# Fitting a helical minibinder to an Lcl C-terminal domain

The site on this bacterial Lcl C-terminal domain-containing protein mixes aromatic rings with charged and polar groups, many of them on loops. A binder has to cover the rings while leaving their polar neighbours access to water or a suitable partner. All structures and outcomes here come from computer prediction, and real binding may differ.

Target sequence: MNDQPRFVDNGDGTIQDNKTGLAWAKKDSFQIAGDWVNFQEALQLIDQLNKKDYLGFHDWRMPEKEEIAELYNPEFKLNARSNKEIHISDLFEPGCGIGSWCLPFDQQAAFYFEFQGGNAQHYDQDFTQGYVRPVRLWPDD

Starting binder: QEVEEEMENLSDADKRLVRKISQKIARLRARGGSDAEEEIRRALHFLSSQGADIRRVAAIILSILDQ

Predicted complex (target, then binder):
């Protein structure tokens, strides 16, 4: 019988998802960089994480909408920044943003997934400000 | 309420957001055009719909623009 927890803190700054084979950064962009990001700034942050081998890895990427949605469960509770409750595992670092940019995108808009209600919608790439949670495939080869 | 008091209550990240968006708006205004102010207000209205943190920041930016 499989008795693994759905999420495991790997102890290296990543959270493993035993269902999907993905590893997530324990900290999001607000916690890593100390600032809000629009969509293009989120892509630039991920490029920077890869260039500096963040946590020892260089295969970080923007999540797909379907991947980030796997973090959402209304039974999970985590205190995000500004005393907001969100519904992702409490293994993630408290004080994070309330959502994440995700793929796909076009010239004007990208999807943004909100962890309060578990929904993704298109938002303007430039003016809409938010957060990104980097993801990678786990285990690393 | 006074814009300065509202600014003082923001986190450093939210203060930076106000400055960043204000700079984007200033650049849009500098280009001119007959509908620049309406475009700015539509963009800020859209931004304010993103959640509580963004809504507070957008309200402060709108207060600055009404000065």
């Amino acid at each position: 019988m499989n008795d693994q927890p759905r999420f495991v803190d790997n102890g290296d700054g990543t959270i493993q998802d035993n269902k999907t084979g993905l590893a997530w950064a324990k900290k999001d962009s607000f916690q890593i960089a100390g600032d809000w990001v629009n969509f293009q700034e989120a892509l630039q942050l991920i490029d920077q994480l890869n260039k500096k081998d963040y946590l020892g890895f260089h295969d970080w990427r923007m999540p797909e909408k379907e991947e980030i949605a796997e973090l959402y469960n209304p039974e999970f509770k985590l205190n995000a920044r500004s005393n907001k409750e969100i519904h992702i595992s409490d293994l993630f670092e408290p004080g994070c943003g309330i959502g994440s940019w995700c793929l796909p995108f076009d010239q004007q808009a990208a999807f943004y997934f909100e962890f309060q209600g578990g929904n993704a919608q298109h938002y303007d790439q430039d003016f809409t400000q938010g957060y990104v949670r980097p993801v990678r495939l786990w285990p690393d080869d | 309420q006074e814009v300065e008091e509202e600014m003082e209550n923001l986190s450093d990240a939210d203060k930076r957001l106000v400055r960043k968006i204000s700079q984007k708006i200033a650049r849009l205004r500098a280009r001119g055009g007959s509908d620049a102010e309406e475009e700015i207000r539509r963009a800020l209205h859209f931004l304010s719909s993103q959640g509580a943190d963004i809504r507070r920041v957008a309200a402060i930016i709108l207060s600055i623009l009404d000065q």

At the start, the binder's helix 2 runs past target Trp36, Gln129 and Phe127, with support from helices 3 and 4. Each design mutates the baseline, the best binder so far.

## The Phe127 loop and the interface rim

How do Lys24→Asp, Phe46→Leu and Ala52→Val alter the binder's recognition of the target?

Result: Predicted recognition is about the same, and the baseline stays. Position 24 loses its salt bridge to target Asp126, while Leu46 keeps target Tyr123 and adds Tyr112 and Glu114. Val52 meets target Trp36 as binder Ile54 leaves it. Gains and losses may cancel.

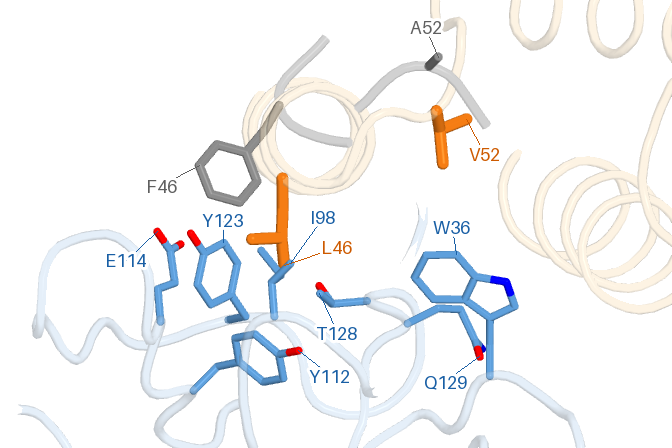
Phe46→Leu and Ala52→Val near target Trp36, Tyr112 and Tyr123, with the old binder overlaid on the new pose (old side chains gray, new orange, target blue). Dashes in these pictures mark polar contacts in a single prediction; some don't hold up in repeat predictions, and the text doesn't count them.

How does binding shift, if at all, with Asp53→Ala in helix 4?

Result: Predicted binding shifts downward. Asp53 only grazes target Ser82, and alanine has no steady partner. The cost may be indirect, since binder Lys20 loses its hydrogen bond to target Gln129.

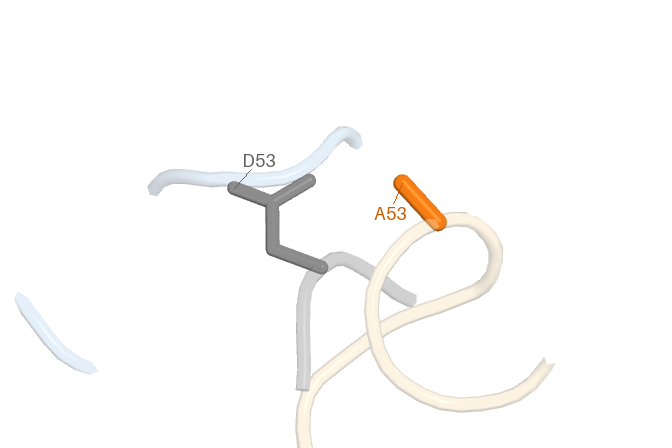
Asp53→Ala, with the old binder overlaid and no target residue close enough to show.

What happens to affinity when Ile21→Leu is introduced into helix 2?

Result: Predicted affinity rises, and Leu21 joins the baseline. Both side chains rest against target Phe127 and Gln129, while binder Ile54 now reaches target Arg81. Leucine branches farther from the backbone, which may suit both the helix and this surface.

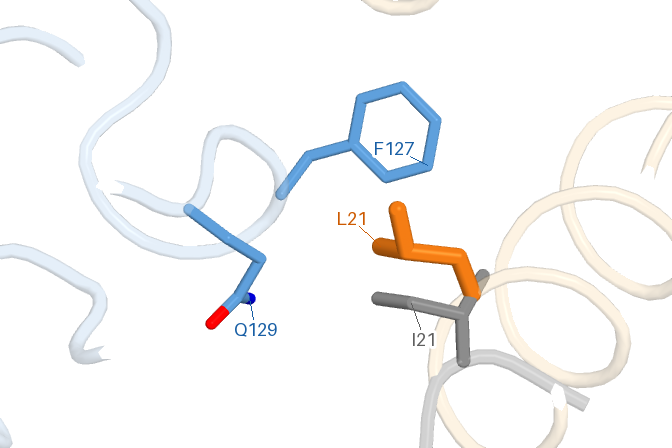
Ile21→Leu beside target Phe127 and Gln129.

How does Glu39→Arg in helix 3 alter recognition?

Result: Predicted recognition is essentially unchanged, so the mutation is not kept. Glutamate only brushes target Asp124 and Phe127, whereas arginine forms a salt bridge with Asp124. Binder Arg42 loses its packing on target Tyr123, perhaps offsetting the gain.

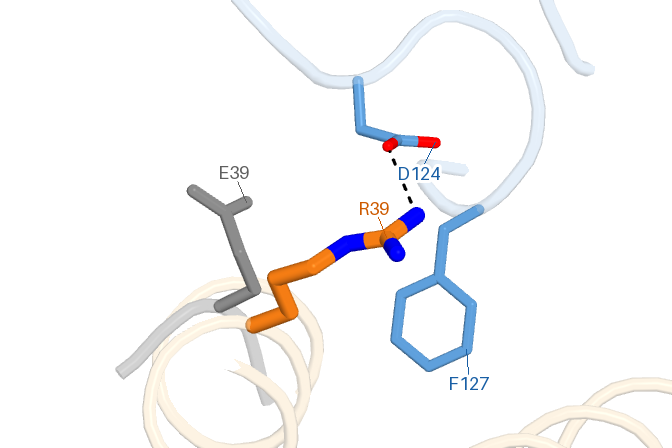
Glu39→Arg near target Asp124 and Phe127.

Does binding shift with Glu39→Arg, Ser48→Ala and Gln50→Ile together?

Result: Predicted binding hardly shifts, although the pose moves, and the baseline stays. Neither Arg39 nor Ala48 has a steady partner. Gln50 packs on target Trp36 and Ile98 and hydrogen-bonds to Tyr131, while isoleucine only skims the surface. The contacts do not explain why these losses cost so little.

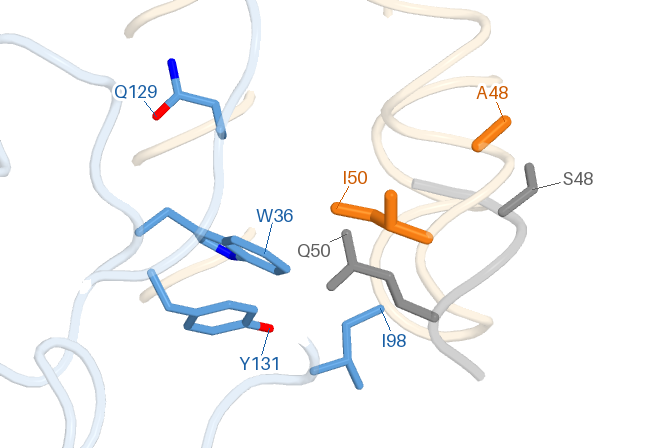
Gln50→Ile and Ser48→Ala, with target Trp36, Ile98, Gln129 and Tyr131.

What happens to affinity with Ser22→Gly in helix 2?

Result: Predicted affinity falls. Neither residue steadily touches the target, though binder Ile54 loses contact with target Arg81. Glycine's flexibility may loosen the helix that presents the binding side chains.

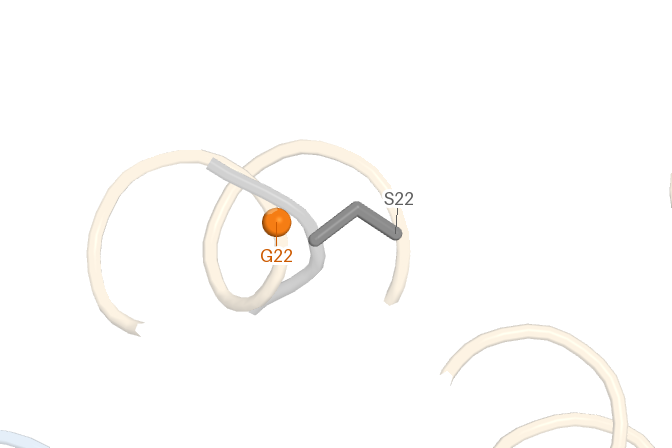
Ser22→Gly, with no target residue close enough to show.

## Trp36 and its polar neighbours

How do Asp14→Tyr, Leu17→Pro and Ser49→Glu alter recognition?

Result: Predicted recognition worsens greatly, and no reliable pose emerges. In the baseline, Asp14 hydrogen-bonds to target Trp36 and pairs with Arg81, Leu17 covers target Trp36 and Gln129, and Ser49 is peripheral. Tyrosine removes the charge and proline probably distorts helix 2, but their effects cannot be separated.

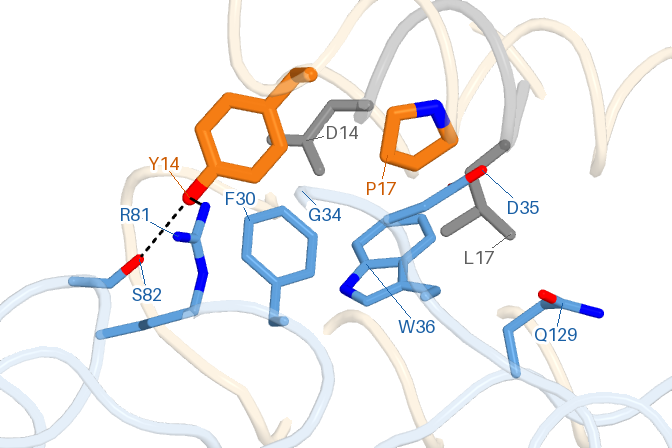
Asp14→Tyr and Leu17→Pro near target Trp36, Arg81 and Gln129.

How does binding respond to Asp14→Tyr, Ala43→Ile and Leu47→Glu?

Result: Predicted binding shifts far downward, again without a dependable pose. Besides the lost Asp14 contacts, isoleucine may crowd target Phe127 where alanine fits. Glutamate also puts a charge where Leu47 packs on target Trp36. Any of these could contribute.

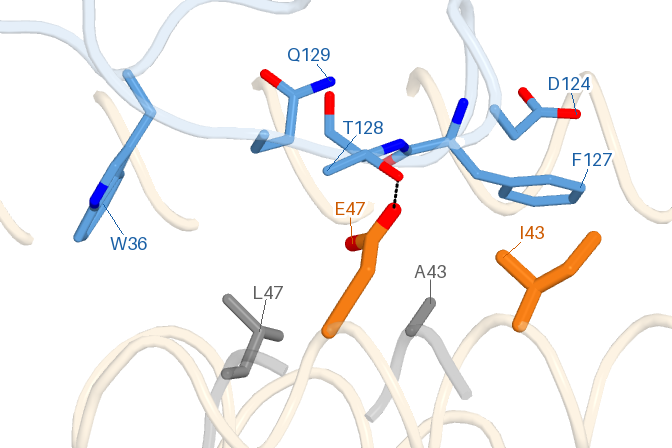
Leu47→Glu and Ala43→Ile near target Trp36, Phe127 and Thr128.

What happens to affinity with Arg16→Lys, Gln50→Arg and Ile54→Glu?

Result: Predicted affinity falls. Lys16 keeps the salt bridge to target Asp35 but loses arginine's hydrogen bond to the Gly34 backbone. Arg50 trades target Trp36 and Tyr131 for a salt bridge to Glu114 and a backbone hydrogen bond with Lys84. Glu54 sets a charge against target Trp36, and binder Arg42 releases target His122 and Tyr123. The new polar links apparently do not repay these changes.

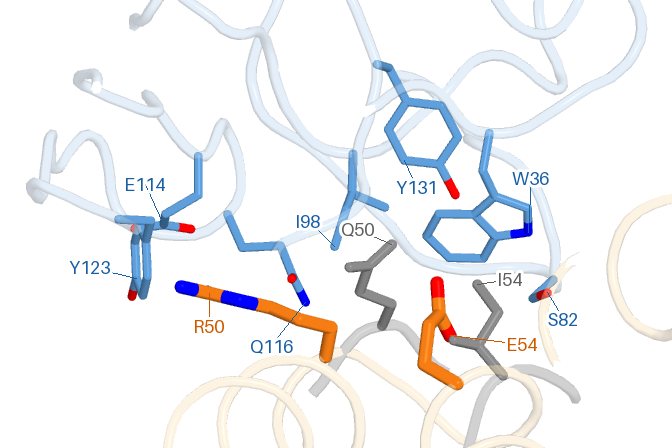
Gln50→Arg and Ile54→Glu near target Trp36, Ile98, Glu114 and Tyr131.

## From Asp126 across to Ile98

How does Lys24→Tyr in helix 2 alter recognition?

Result: Predicted recognition worsens. Tyrosine packs on target Asp126 and Phe127 but cannot keep lysine's salt bridge to Asp126. Charge alone is an unlikely explanation, since the earlier design containing Asp24 holds level. The ring may disturb the wider fit, as binder Asp14, Leu47 and Gln50 also lose contacts.

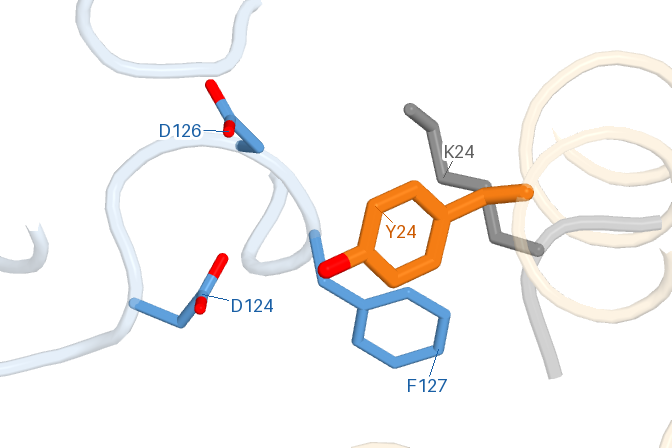
Lys24→Tyr beside target Asp126 and Phe127.

Does binding shift with Glu39→Gly, Gln50→Asp and Ile54→Phe?

Result: Predicted binding shifts downward. Gly39 has no steady partner and may weaken helix 3. The shorter Asp50 loses target Trp36 and Tyr131 and only grazes Ile98, while Phe54 keeps target Trp36 but loses Arg81. No single mutation can be blamed.

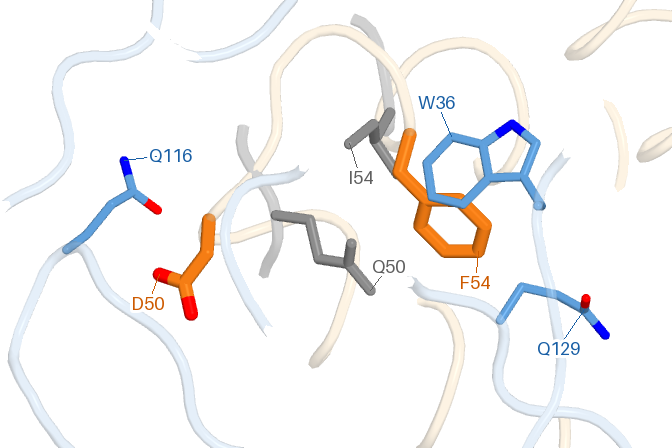
Gln50→Asp and Ile54→Phe near target Trp36, Gln116 and Gln129, with the old binder overlaid.

What happens to affinity with Arg16→Val, Gln50→Phe and Ile54→Asn?

Result: Predicted affinity falls sharply, and the binder's placement becomes uncertain. Valine cannot pair with target Asp35, phenylalanine cannot replace the hydrogen bond to target Tyr131, and asparagine offers target Trp36 less nonpolar cover. These costs may add up.

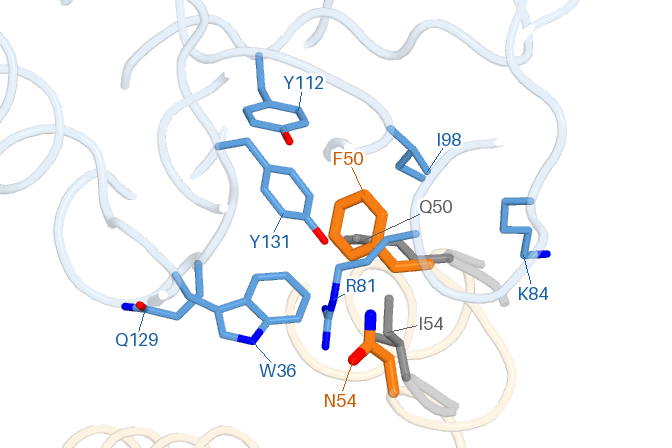
Gln50→Phe and Ile54→Asn near target Trp36, Ile98 and Tyr131.

How do Asp14→Glu, Glu39→Arg and Leu47→Met alter recognition?

Result: Predicted recognition improves greatly, and all three enter the baseline. Glu14 packs on target Trp36 in place of aspartate's polar links, and Arg39 pairs with target Asp124. Position 47 moves from target Trp36 to Thr128 and Gln129, where flexible methionine may follow the loop more closely. Binder Ile40 also gains target Phe127. Arg39 alone gives no clear predicted benefit, so the gain probably needs at least one of the other mutations.

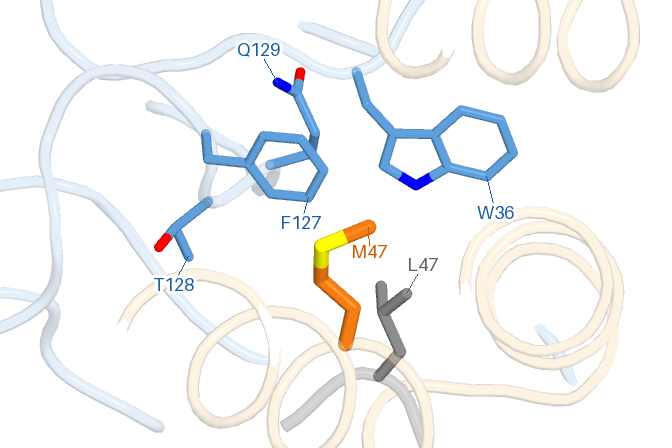
Leu47→Met among target Trp36, Phe127, Thr128 and Gln129.

## Around Gln129 and at the start of helix 3

How does binding shift, if at all, with Ile54→Tyr in helix 4?

Result: Predicted binding shifts downward. Tyrosine keeps target Trp36 and adds Gln129, but binder Ala43 and Phe46 lose target Thr128, and Phe46 also loses Tyr112. The larger ring may ease helix 3 away from the surface.

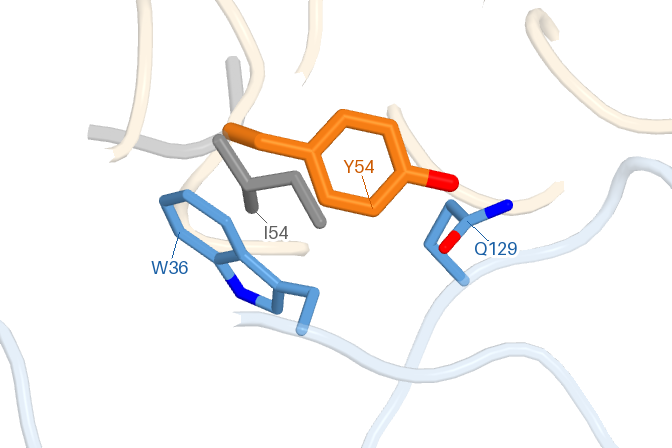
Ile54→Tyr beside target Trp36 and Gln129.

What happens to affinity with Leu17→Glu in helix 2?

Result: Predicted affinity falls steeply, with no trustworthy pose. Leu17 lies against target Trp36 and Gln129. A carboxylate there would probably have to shed water without finding a compensating charge.

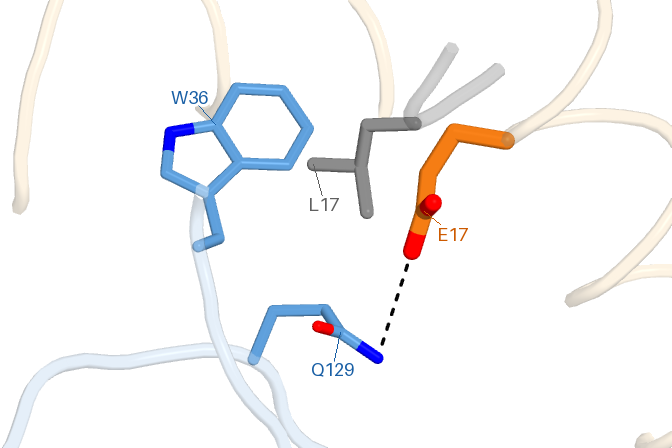
Leu17→Glu beside target Trp36 and Gln129.

How does Ala36→Thr in the binder's helix 3 alter recognition?

Result: Predicted recognition is about the same, and the baseline stays. Neither side chain makes steady contact with the target, which probably explains the tolerance.

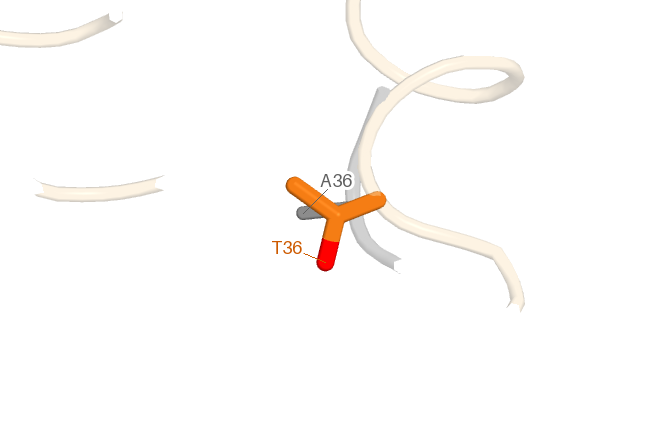
Ala36→Thr, with no target residue close enough to show.

## What this target wants

The best design carries Asp14→Glu, Ile21→Leu, Glu39→Arg and Leu47→Met. It has a confidently modelled interface and is predicted to bind far better than the starting binder.

Final binder: QEVEEEMENLSDAEKRLVRKLSQKIARLRARGGSDAEERIRRALHFMSSQGADIRRVAAIILSILDQ

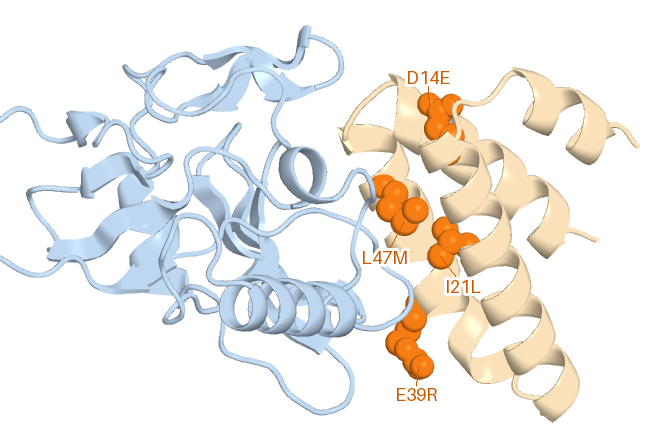
The final complex, with the target pale blue, the binder pale orange and the mutated side chains as orange spheres.

The predictions favor aliphatic cover for the target's rings: binder Leu17 and Ile54 on Trp36, and binder Leu21, supported by Ile25, Ile40, Leu44 and Ile61, on Phe127. In helix 3, Ala43, Phe46 and Met47 pack on target Thr128, with Phe46 also reaching target Tyr112 and Tyr123. Met47 and Glu14 are supported only as part of their combination with Arg39.

Around this core, the favored design matches charges. Binder Arg16, Lys20, Lys24 and Arg39 pair with target Asp35, Glu41, Asp126 and Asp124, respectively, and binder Asp53 pairs with target Arg81. Binder Gln50 hydrogen-bonds to target Tyr112 and the Gln129 backbone, though a design with isoleucine there holds level.

The predictions argue against glutamate at binder position 17, tyrosine at 24 or 54, glycine at 22 and alanine at 53. Tyr14, Pro17 and polar residues at 54 are also suspect, but appear only in combinations. Above all, they favor preserving the overall fit, since an added salt bridge or ring contact can come with losses elsewhere.